An arginine on an exposed loop, a positive charge set between nonpolar neighbours, is the most distinctive residue of the site considered here. The target is a bacterial polysaccharide biosynthesis protein, and the binder is an antibody Fv. Nothing here has been assayed: the structures and all effects on binding are a model's predictions.

Target sequence: MKICLVCSSGGHFFTLRSLQELWNRYDRFWVTFPAADTKFFLRTEKAYWAYYPTNRNIKNFIKNLFLAFKILQEQKPDVIISTGAGVAVPFMYMGKILRIKTIYIESLTRIETFSLSGKLAYPVVDCMLVQWPELASKYKRAIYRGQVI

Starting Fv: VH: EVQLQESGPSLVKPSQTLSLTCSVTGDSVTSRMWSWIRKFPGNKLEYMGYIGGRGNTYYHPSLKSRISITRDTSKNQYYLQLNSVTTEDTATYYCARFPLDYWGQGTSVTVSS VL: DIVLTQSPATLSVTPGDSVSLSCRASQSVEDSLHWYQQKSHESPRLLIKYADTLESGIPSRFSGSGSGTDFTLSINSVETEDFGMYFCQQSFDLLLTFGGGTKLEIK

The predicted pose of the binder on its target:
Amino acid sequence: MKICLVCSSGGHFFTLRSLQELWNRYDRFWVTFPAADTKFFLRTEKAYWAYYPTNRNIKNFIKNLFLAFKILQEQKPDVIISTGAGVAVPFMYMGKILRIKTIYIESLTRIETFSLSGKLAYPVVDCMLVQWPELASKYKRAIYRGQVI
Amino acid sequence: EVQLQESGPSLVKPSQTLSLTCSVTGDSVTSRMWSWIRKFPGNKLEYMGYIGGRGNTYYHPSLKSRISITRDTSKNQYYLQLNSVTTEDTATYYCARFPLDYWGQGTSVTVSS
Amino acid sequence: DIVLTQSPATLSVTPGDSVSLSCRASQSVEDSLHWYQQKSHESPRLLIKYADTLESGIPSRFSGSGSGTDFTLSINSVETEDFGMYFCQQSFDLLLTFGGGTKLEIK
């Protein structure tokens, strides 16, 4: 089993790192941004750098969509897991097109409403995980299984 | 109605541990994230961290080596411990419920010899 | 860290004036931007959540707008109880950060 791990740096990256029991026993690669935290942690991991900034940037969204196609065709992962944010969206959509399983995990900071990235991912992902039961109660396809962090 | 109230010492000596209590009424400390925030002289606010409903914690990276946030679910309280304080830790300390919709009154803490 | 820059630092107005306060983020925070009021000797009070949603119990003269990096808090017809400090705060990242504040004072 091969896992594609996609996230922004900072808290999104911290959240995905906190899920290490999920991914640490499997072949994996990362797609994120070059930042102090990601460069340090991923120095022994296989990683790709996405185009940033990603929110409200159509040019970088399109670049990341093409990047997603290239990476996913090269690596052929079985599942894409993301904690957000905007960088996740092109990977979730390309994963749907390429019939790769997709999991999006909404931020701990979103109690009652999806983030913009969560809203855009929701219609296409195979699994939408949320960290609050309030958010899960509003959306049929949103699943609450406790909090990551 | 949700209410939060800070309590603890107003004066702490450098190198000692600052210990504060937040008493919560109108909600359970197990239902949401519960935060500590401080306001420095000069009106700068700093988010210090939280304890979540399951007892999981998140801390500001600059404080990680000396901060601890804990809770007592039977008393419906949560706590801040800040070790090895310096005069730079002088601030008004607030407890608050995420998404910071309810705040305590704040407690002023001076770190001085 | 996501830096929030508020402007102006001080805004002097007469009751009845309409005002706008600015908050600019160092990177996009989507709609995860919130506004607080803090009067002298009081704790902060949440006014606007998620850029544009008025918190329950807050007067309708307050409104918020913006997305991404540029956000505005508007007060239509300032009342005497509105004077004080206003802070923006982002929750896009787990490390919550606040702006430096805007002081709304009587002219």
């Amino acid at each position: 089993m091969k896992i594609c791990l996609v996230c922004s740096s900072g808290g999104h990256f911290f959240t995905l790192r906190s899920l290490q029991e999920l991914w640490n026993r499997y072949d994996r690669f990362w797609v994120t941004f070059p930042a102090a935290d990601t460069k340090f942690f991923l120095r022994t991991e296989k990683a790709y750098w996405a185009y940033y900034p990603t929110n409200r940037n159509i040019k970088n969204f399109i670049k990341n969509l093409f990047l997603a196609f290239k990476i996913l065709q090269e690596q052929k992962p079985d599942v894409i897991i993301s904690t957000g944010a905007g960088v996740a969206v092109p990977f979730m959509y390309m994963g749907k097109i390429l019939r790769i399983k997709t999991i999006y995990i909404e931020s701990l900071t979103r109690i009652e409403t999806f983030s913009l990235s969560g809203k855009l991912a929701y219609p296409v992902v195979d699994c939408m995980l949320v960290q609050w039961p309030e958010l899960a109660s509003k959306y049929k396809r949103a699943i609450y299984r406790g909090q990551v962090i | 109605e949700v209410q939060l109230q800070e309590s603890g010492p107003s004066l702490v000596k450098p190198s000692q541990t600052l210990s504060l209590t937040c008493s919560v009424t109108g909600d359970s400390v197990t239902s949401r994230m519960w935060s500590w925030i401080r306001k420095f002289p000069g009106n700068k606010l700093e988010y210090m961290g939280y304890i979540g409903g399951r007892g999981n914690t998140y801390y500001h990276p600059s404080l990680k080596s000396r901060i601890s946030i804990t809770r007592d679910t039977s008393k419906n309280q949560y706590y801040l411990q800040l070790n090895s304080v310096t005069t730079e830790d002088t601030a008004t300390y607030y407890c608050a419920r995420f998404p910071l919709d309810y705040w305590g009154q704040g407690t002023s803490v001076t770190v001085s010899s | 860290d996501i830096v929030l820059t508020q402007s102006p630092a001080t805004l002097s107005v007469t009751p009845g004036d309409s005002v706008s306060l600015s908050c600019r983020a160092s990177q996009s925070v989507e709609d995860s931007l919130h506004w607080y009021q803090q009067k002298s000797h009081e704790s902060p009070r949440l006014l606007i959540k998620y850029a544009d949603t008025l918190e329950s119990g807050i007067p309708s003269r307050f409104s918020g707008s913006g997305s991404g990096t540029d956000f505005t808090l508007s007060i239509n017809s300032v009342e005497t109880e509105d004077f004080g400090m206003y802070f923006c705060q982002q929750s896009f990242d787990l490390l919550l950060t606040f702006g430096g504040g805007t002081k709304l004072e009587i002219k």

Numbering runs sequentially along each chain. Binder residues are marked VH or VL, and unmarked residues, such as that arginine, R110, belong to the target. Each candidate is compared with the parent sequence, the best design up to that point.

## VH F98→M / VL D31→Y

VH F98, in CDR-H3, rests against T109, while VL D31, in CDR-L1, forms a salt bridge with R110. Should these swaps be adopted, the target is predicted to be held much more weakly. No reliable complex emerges. Losing a ring and losing a charge pair are both plausible costs, but their shares cannot be separated.

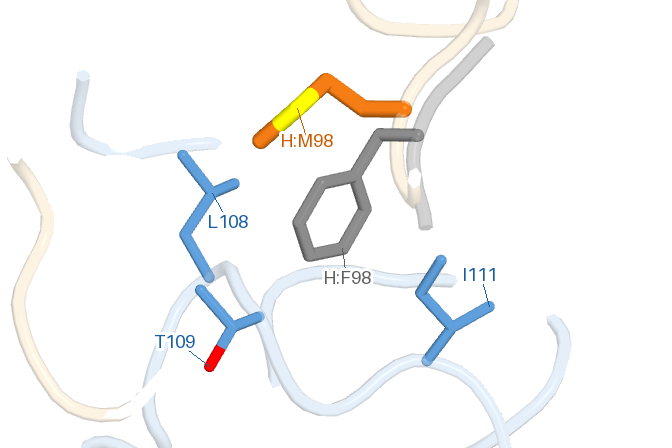
VH F98→M near L108, T109 and I111, with the old side chain gray, the new one orange and target residues blue. The close-ups each come from a single predicted structure, whose polar contacts are dashed; only those that persist from model to model count as bonds in the text.

## VH F98→L

Here the ring against T109 is exchanged alone. For this swap, the model expects binding to fall. Leucine gives up the T109 contact and only grazes I111, suggesting that hydrophobicity is insufficient without a ring's reach and flat face.

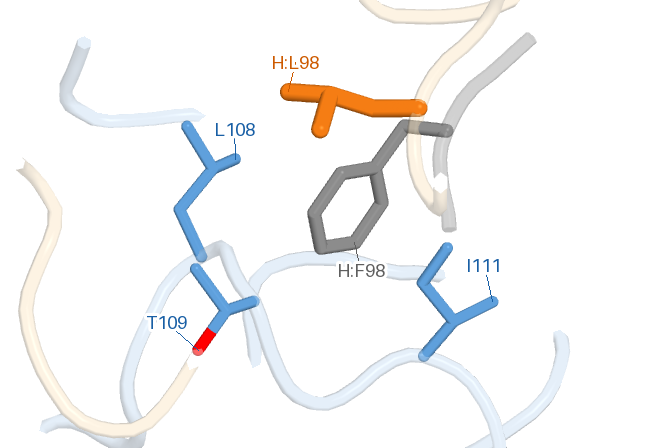
VH F98→L beside L108, T109 and I111.

## VL S32→H

VL S32, in CDR-L1, hydrogen-bonds to R110. The predicted annotation for histidine here is strongly affinity-reducing. The model cannot place the Fv with confidence, perhaps because an imidazole is too bulky to take over serine's short hydrogen bond.

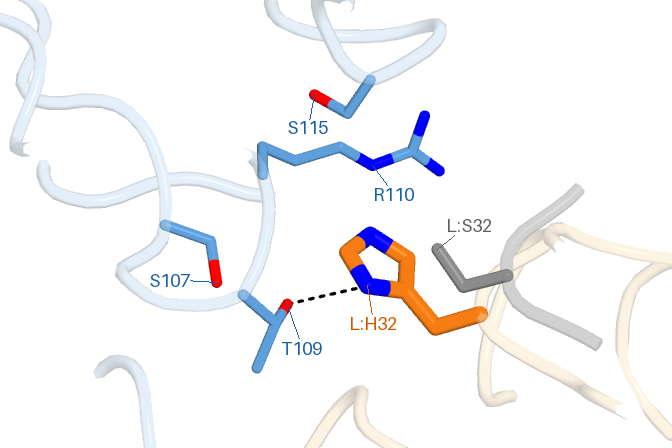
VL S32→H with S107, T109, R110 and S115.

## VL F92→E

VL F92, in CDR-L3, lies against A85. Looking at glutamate here, the computed binding verdict is roughly neutral, and the parent sequence stays. The new side chain brushes H12 and A85, and framework residue VL S67 loses its hydrogen bond to R56. An aromatic ring is apparently not indispensable at this position.

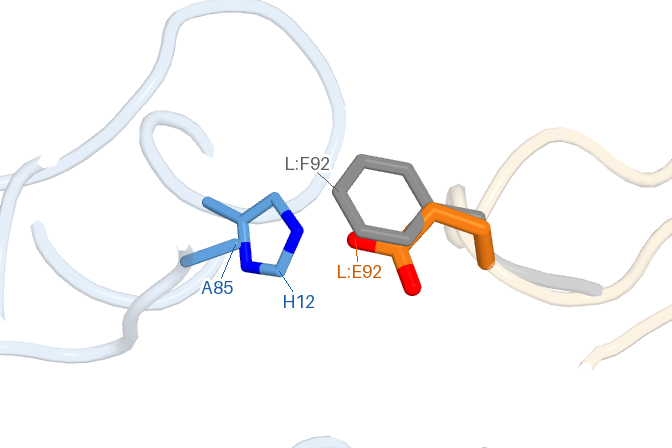
VL F92→E near H12 and A85.

## VH R32→Y / VH F98→H

VH R32, in CDR-H1, makes glancing contact with I111, W132 and E134, and VH F98 meets T109. Seemingly, this candidate's predicted affinity is far lower than that of the parent sequence. It yields no dependable binding geometry. A smaller, more polar ring may suit T109 poorly, though the new tyrosine could equally be responsible.

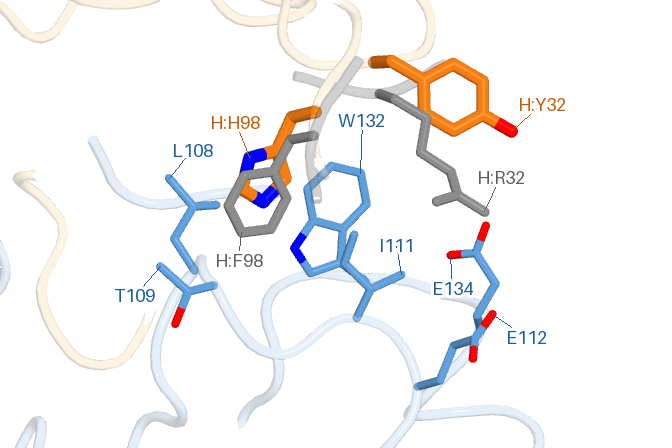
VH R32→Y / VH F98→H amid L108, T109, I111, E112, W132 and E134.

## VH S31→Y

VH S31, in CDR-H1, has no lasting contact with the target. Should tyrosine be adopted, the target is expected to be held more tightly, and the swap enters the parent sequence. The ring just reaches P133. Aromatic rings often sit well against proline, but so light a touch explains the gain only partly.

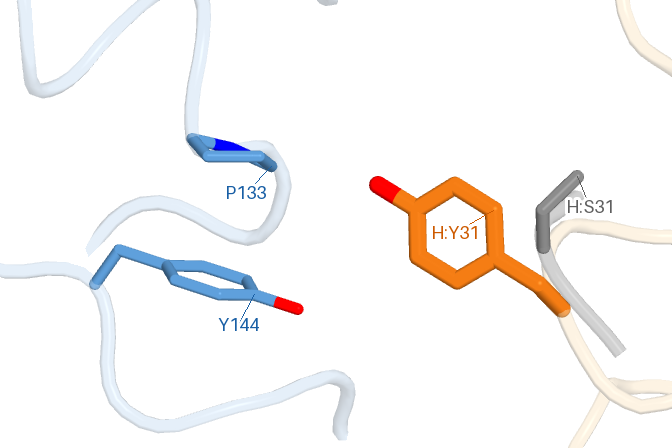
VH S31→Y near P133 and Y144, with the old binder laid onto the new pose.

## VL S32→P

This swap replaces the serine that hydrogen-bonds to R110. For proline, the model expects binding to fall steeply. Only a faint contact with R110 remains. Proline has no hydroxyl and constrains the backbone; taken with the histidine result, this suggests a need for a small hydrogen-bonding side chain.

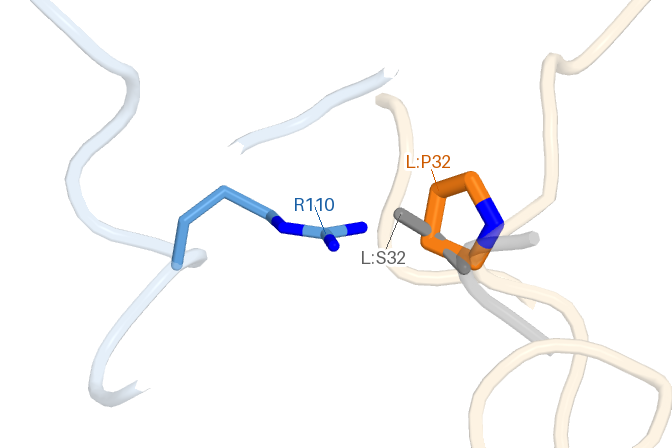
VL S32→P next to R110.

## VH G52→F

VH G52, in CDR-H2, has no side chain and no persistent target contact. The predicted annotation for phenylalanine is affinity-enhancing, and the swap is carried forward. The ring settles against L108, Q147 and I149, probably covering nonpolar surface that glycine leaves open.

Other contacts shift too. VH R32 gains a salt bridge with E112 and VL S67 leans on R56, while VH P99 leaves I111 and VL Y50 loses its hydrogen bond to the T109 backbone.

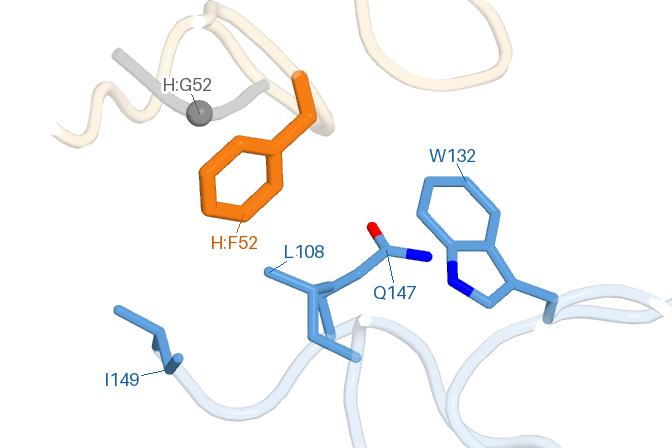
VH G52→F among L108, W132, Q147 and I149.

## VH M33→L

VH M33, in CDR-H1, sits against L108 and W132. Looking at leucine here, the modelled binding verdict is about neutral, so methionine stays. Leucine meets the same residues, and VH R32 gains contact with I111. The patch seems to accept either medium-sized hydrophobic side chain.

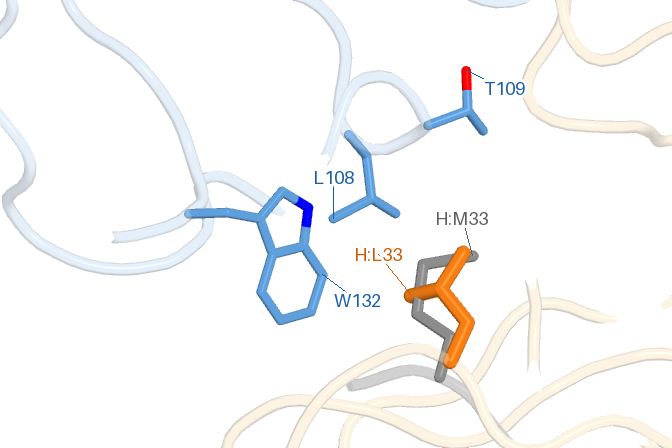
VH M33→L with L108, T109 and W132.

## VL F92→T

In the current parent sequence, VL F92 contacts H12 as well as A85. Seemingly, the threonine candidate's predicted affinity is lower. Threonine skims H12 and S107 and no longer reaches A85. Since glutamate is tolerated, the cause may be threonine's short, branched shape more than its polarity.

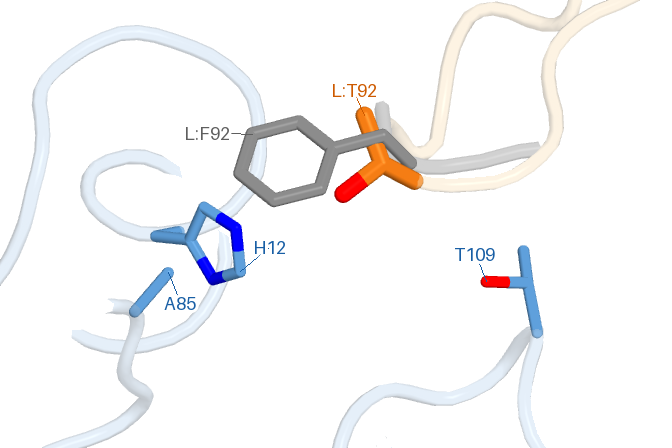
VL F92→T near H12, A85 and T109.

## VL D31→L / VL Y50→W

Both old residues engage R110, VL D31 through its salt bridge and VL Y50, in CDR-L2, through side-chain packing. Should the pair be adopted, the target is predicted to be held more weakly. Tryptophan still lies against R110 and VH R32 gains contact with I111, but leucine finds no stable partner. The missing charge pair is the likeliest cost, although neither swap is tested alone.

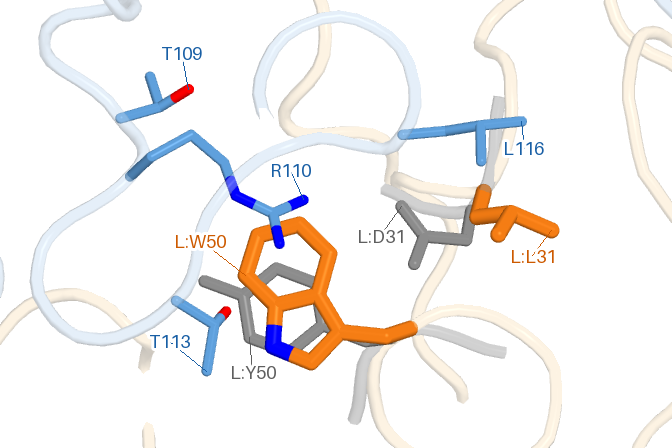
VL D31→L / VL Y50→W around T109, R110, T113 and L116.

## VL L94→Y / VL L96→Q

In CDR-L3, VL L94 nestles among G11, F14, L108 and I149, while VL L96 lightly touches T109. For these swaps, the model expects binding to fall sharply. Tyrosine hydrogen-bonds to T15 and Q131 but keeps only L108 of the former contacts. Glutamine still grazes T109, and VL S67 loses its hydrogen bond to R56. The new polar bonds probably fail to repay the lost hydrophobic fit, though glutamine may contribute to the drop.

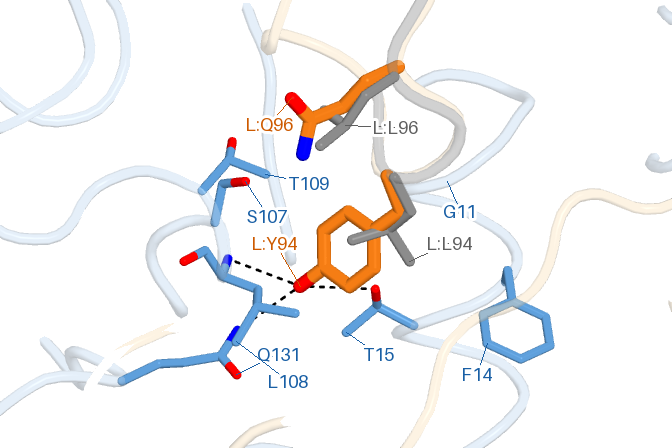
VL L94→Y / VL L96→Q with G11, F14, T15, L108, T109 and Q131.

## VH R32→L / VH F98→Y

VH R32 now forms salt bridges with E112 and E134, and VH F98 rests against T109 and I111. The predicted annotation for this pair is affinity-enhancing, and both swaps join the parent sequence. Leucine trades the salt bridges for nonpolar contact with I111. Tyrosine preserves the ring's contacts and adds a hydrogen bond to the T109 backbone. Exposed salt bridges are often worth little in water, which may make the trade affordable, but the gain cannot be assigned to either swap.

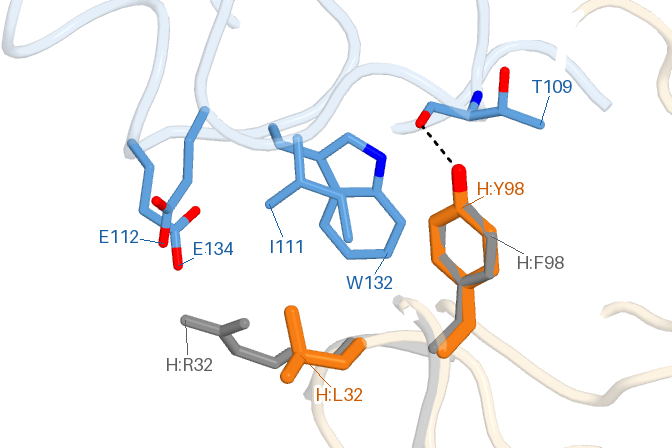
VH R32→L / VH F98→Y beside T109, I111, E112, W132 and E134.

## VH Y50→L

VH Y50, in CDR-H2, contacts L108 and I149 in the starting design but by now only brushes L108. Looking at leucine here, the computed binding verdict is strongly unfavorable. Leucine has no consistent target contact, and VL L94 loses touch with I149. The direct contact is too slight to explain such a drop, so the tyrosine may be bracing neighbouring side chains.

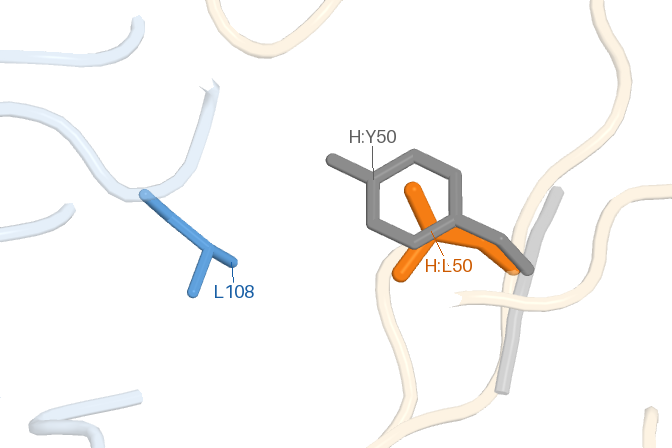
VH Y50→L near L108.

## VH Y98→R / VL L94→Y

VH Y98 lies against T109 and I111 and hydrogen-bonds to the T109 backbone; VL L94 occupies the patch formed by G11, F14, L108 and I149. Seemingly, this candidate's predicted affinity is far below that of the parent sequence. The model finds no trustworthy arrangement of the complex. Either swap could be the cause: arginine brings positive charge to the loop carrying R110, and tyrosine may be too large for leucine's place.

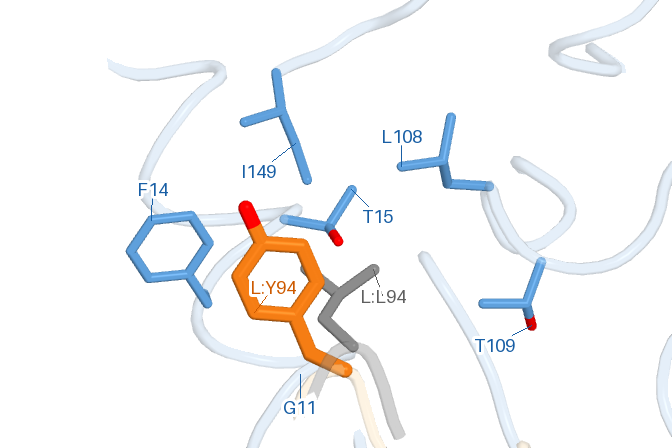
VL L94→Y with G11, F14, T15, L108, T109 and I149, the variant laid onto the earlier design's pose.

## VL F92→L

The phenylalanine against H12 and A85 is exchanged here for an aliphatic side chain. Should leucine be adopted, the target is expected to be held more weakly. It makes only fleeting contact with H12, A85, S107 and T109, and VL S67 no longer rests on R56. Like threonine, leucine is branched and may fit poorly, but the contacts do not explain why glutamate fares better.

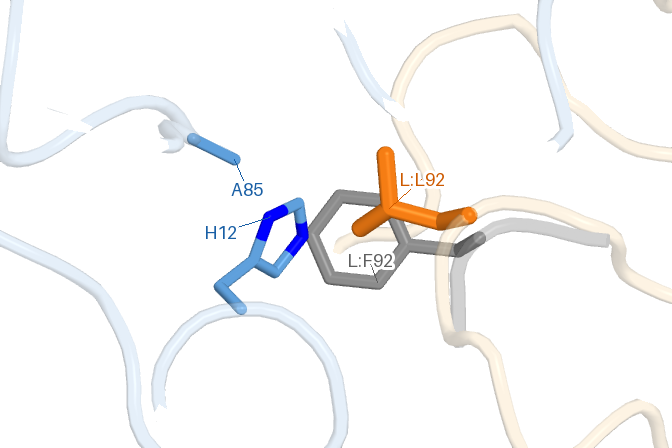
VL F92→L beside H12 and A85.

## The resulting design and what the target favors

The best design carries VH S31→Y / VH R32→L / VH G52→F / VH F98→Y, with VL unchanged. It is predicted to bind far better than the starting Fv, and its interface is modelled with confidence. In this complex, VH Y31 lies against W132, P133 and E134 and hydrogen-bonds to E134.

Final Fv: VH: EVQLQESGPSLVKPSQTLSLTCSVTGDSVTYLMWSWIRKFPGNKLEYMGYIFGRGNTYYHPSLKSRISITRDTSKNQYYLQLNSVTTEDTATYYCARYPLDYWGQGTSVTVSS VL: DIVLTQSPATLSVTPGDSVSLSCRASQSVEDSLHWYQQKSHESPRLLIKYADTLESGIPSRFSGSGSGTDFTLSINSVETEDFGMYFCQQSFDLLLTFGGGTKLEIK

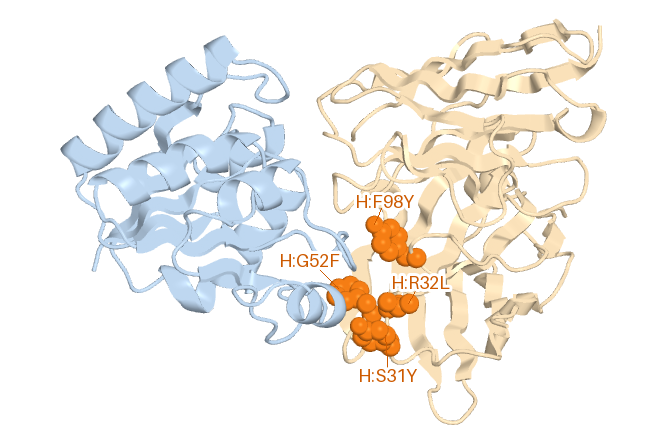
The whole final complex, with the target pale blue, the binder pale orange and side chains that differ from the start as orange spheres.

The predictions favor a polar grip on R110 beside broad nonpolar coverage. At R110, this means a small hydrogen-bonding serine at VL 32 and, less certainly, an acid at VL 31. At T109 and I111, it means a six-membered aromatic ring at VH 98, with the best result from tyrosine accompanied by leucine at VH 32.

Around L108, W132 and I149, the model favors phenylalanine at VH 52, methionine or leucine at VH 33, tyrosine at VH 50 and, on the evidence of paired swaps, leucine at VL 94. Tyrosine at VH 31 extends the interface toward P133, and VL 92 does best with phenylalanine or glutamate.

The predictions argue against histidine or proline at VL 32, leucine at VH 50 or VH 98, and threonine or leucine at VL 92. Removing the acid at VL 31, placing tyrosine at VL 94, or putting methionine, histidine or arginine at VH 98 also appears costly, though each is seen only alongside another swap.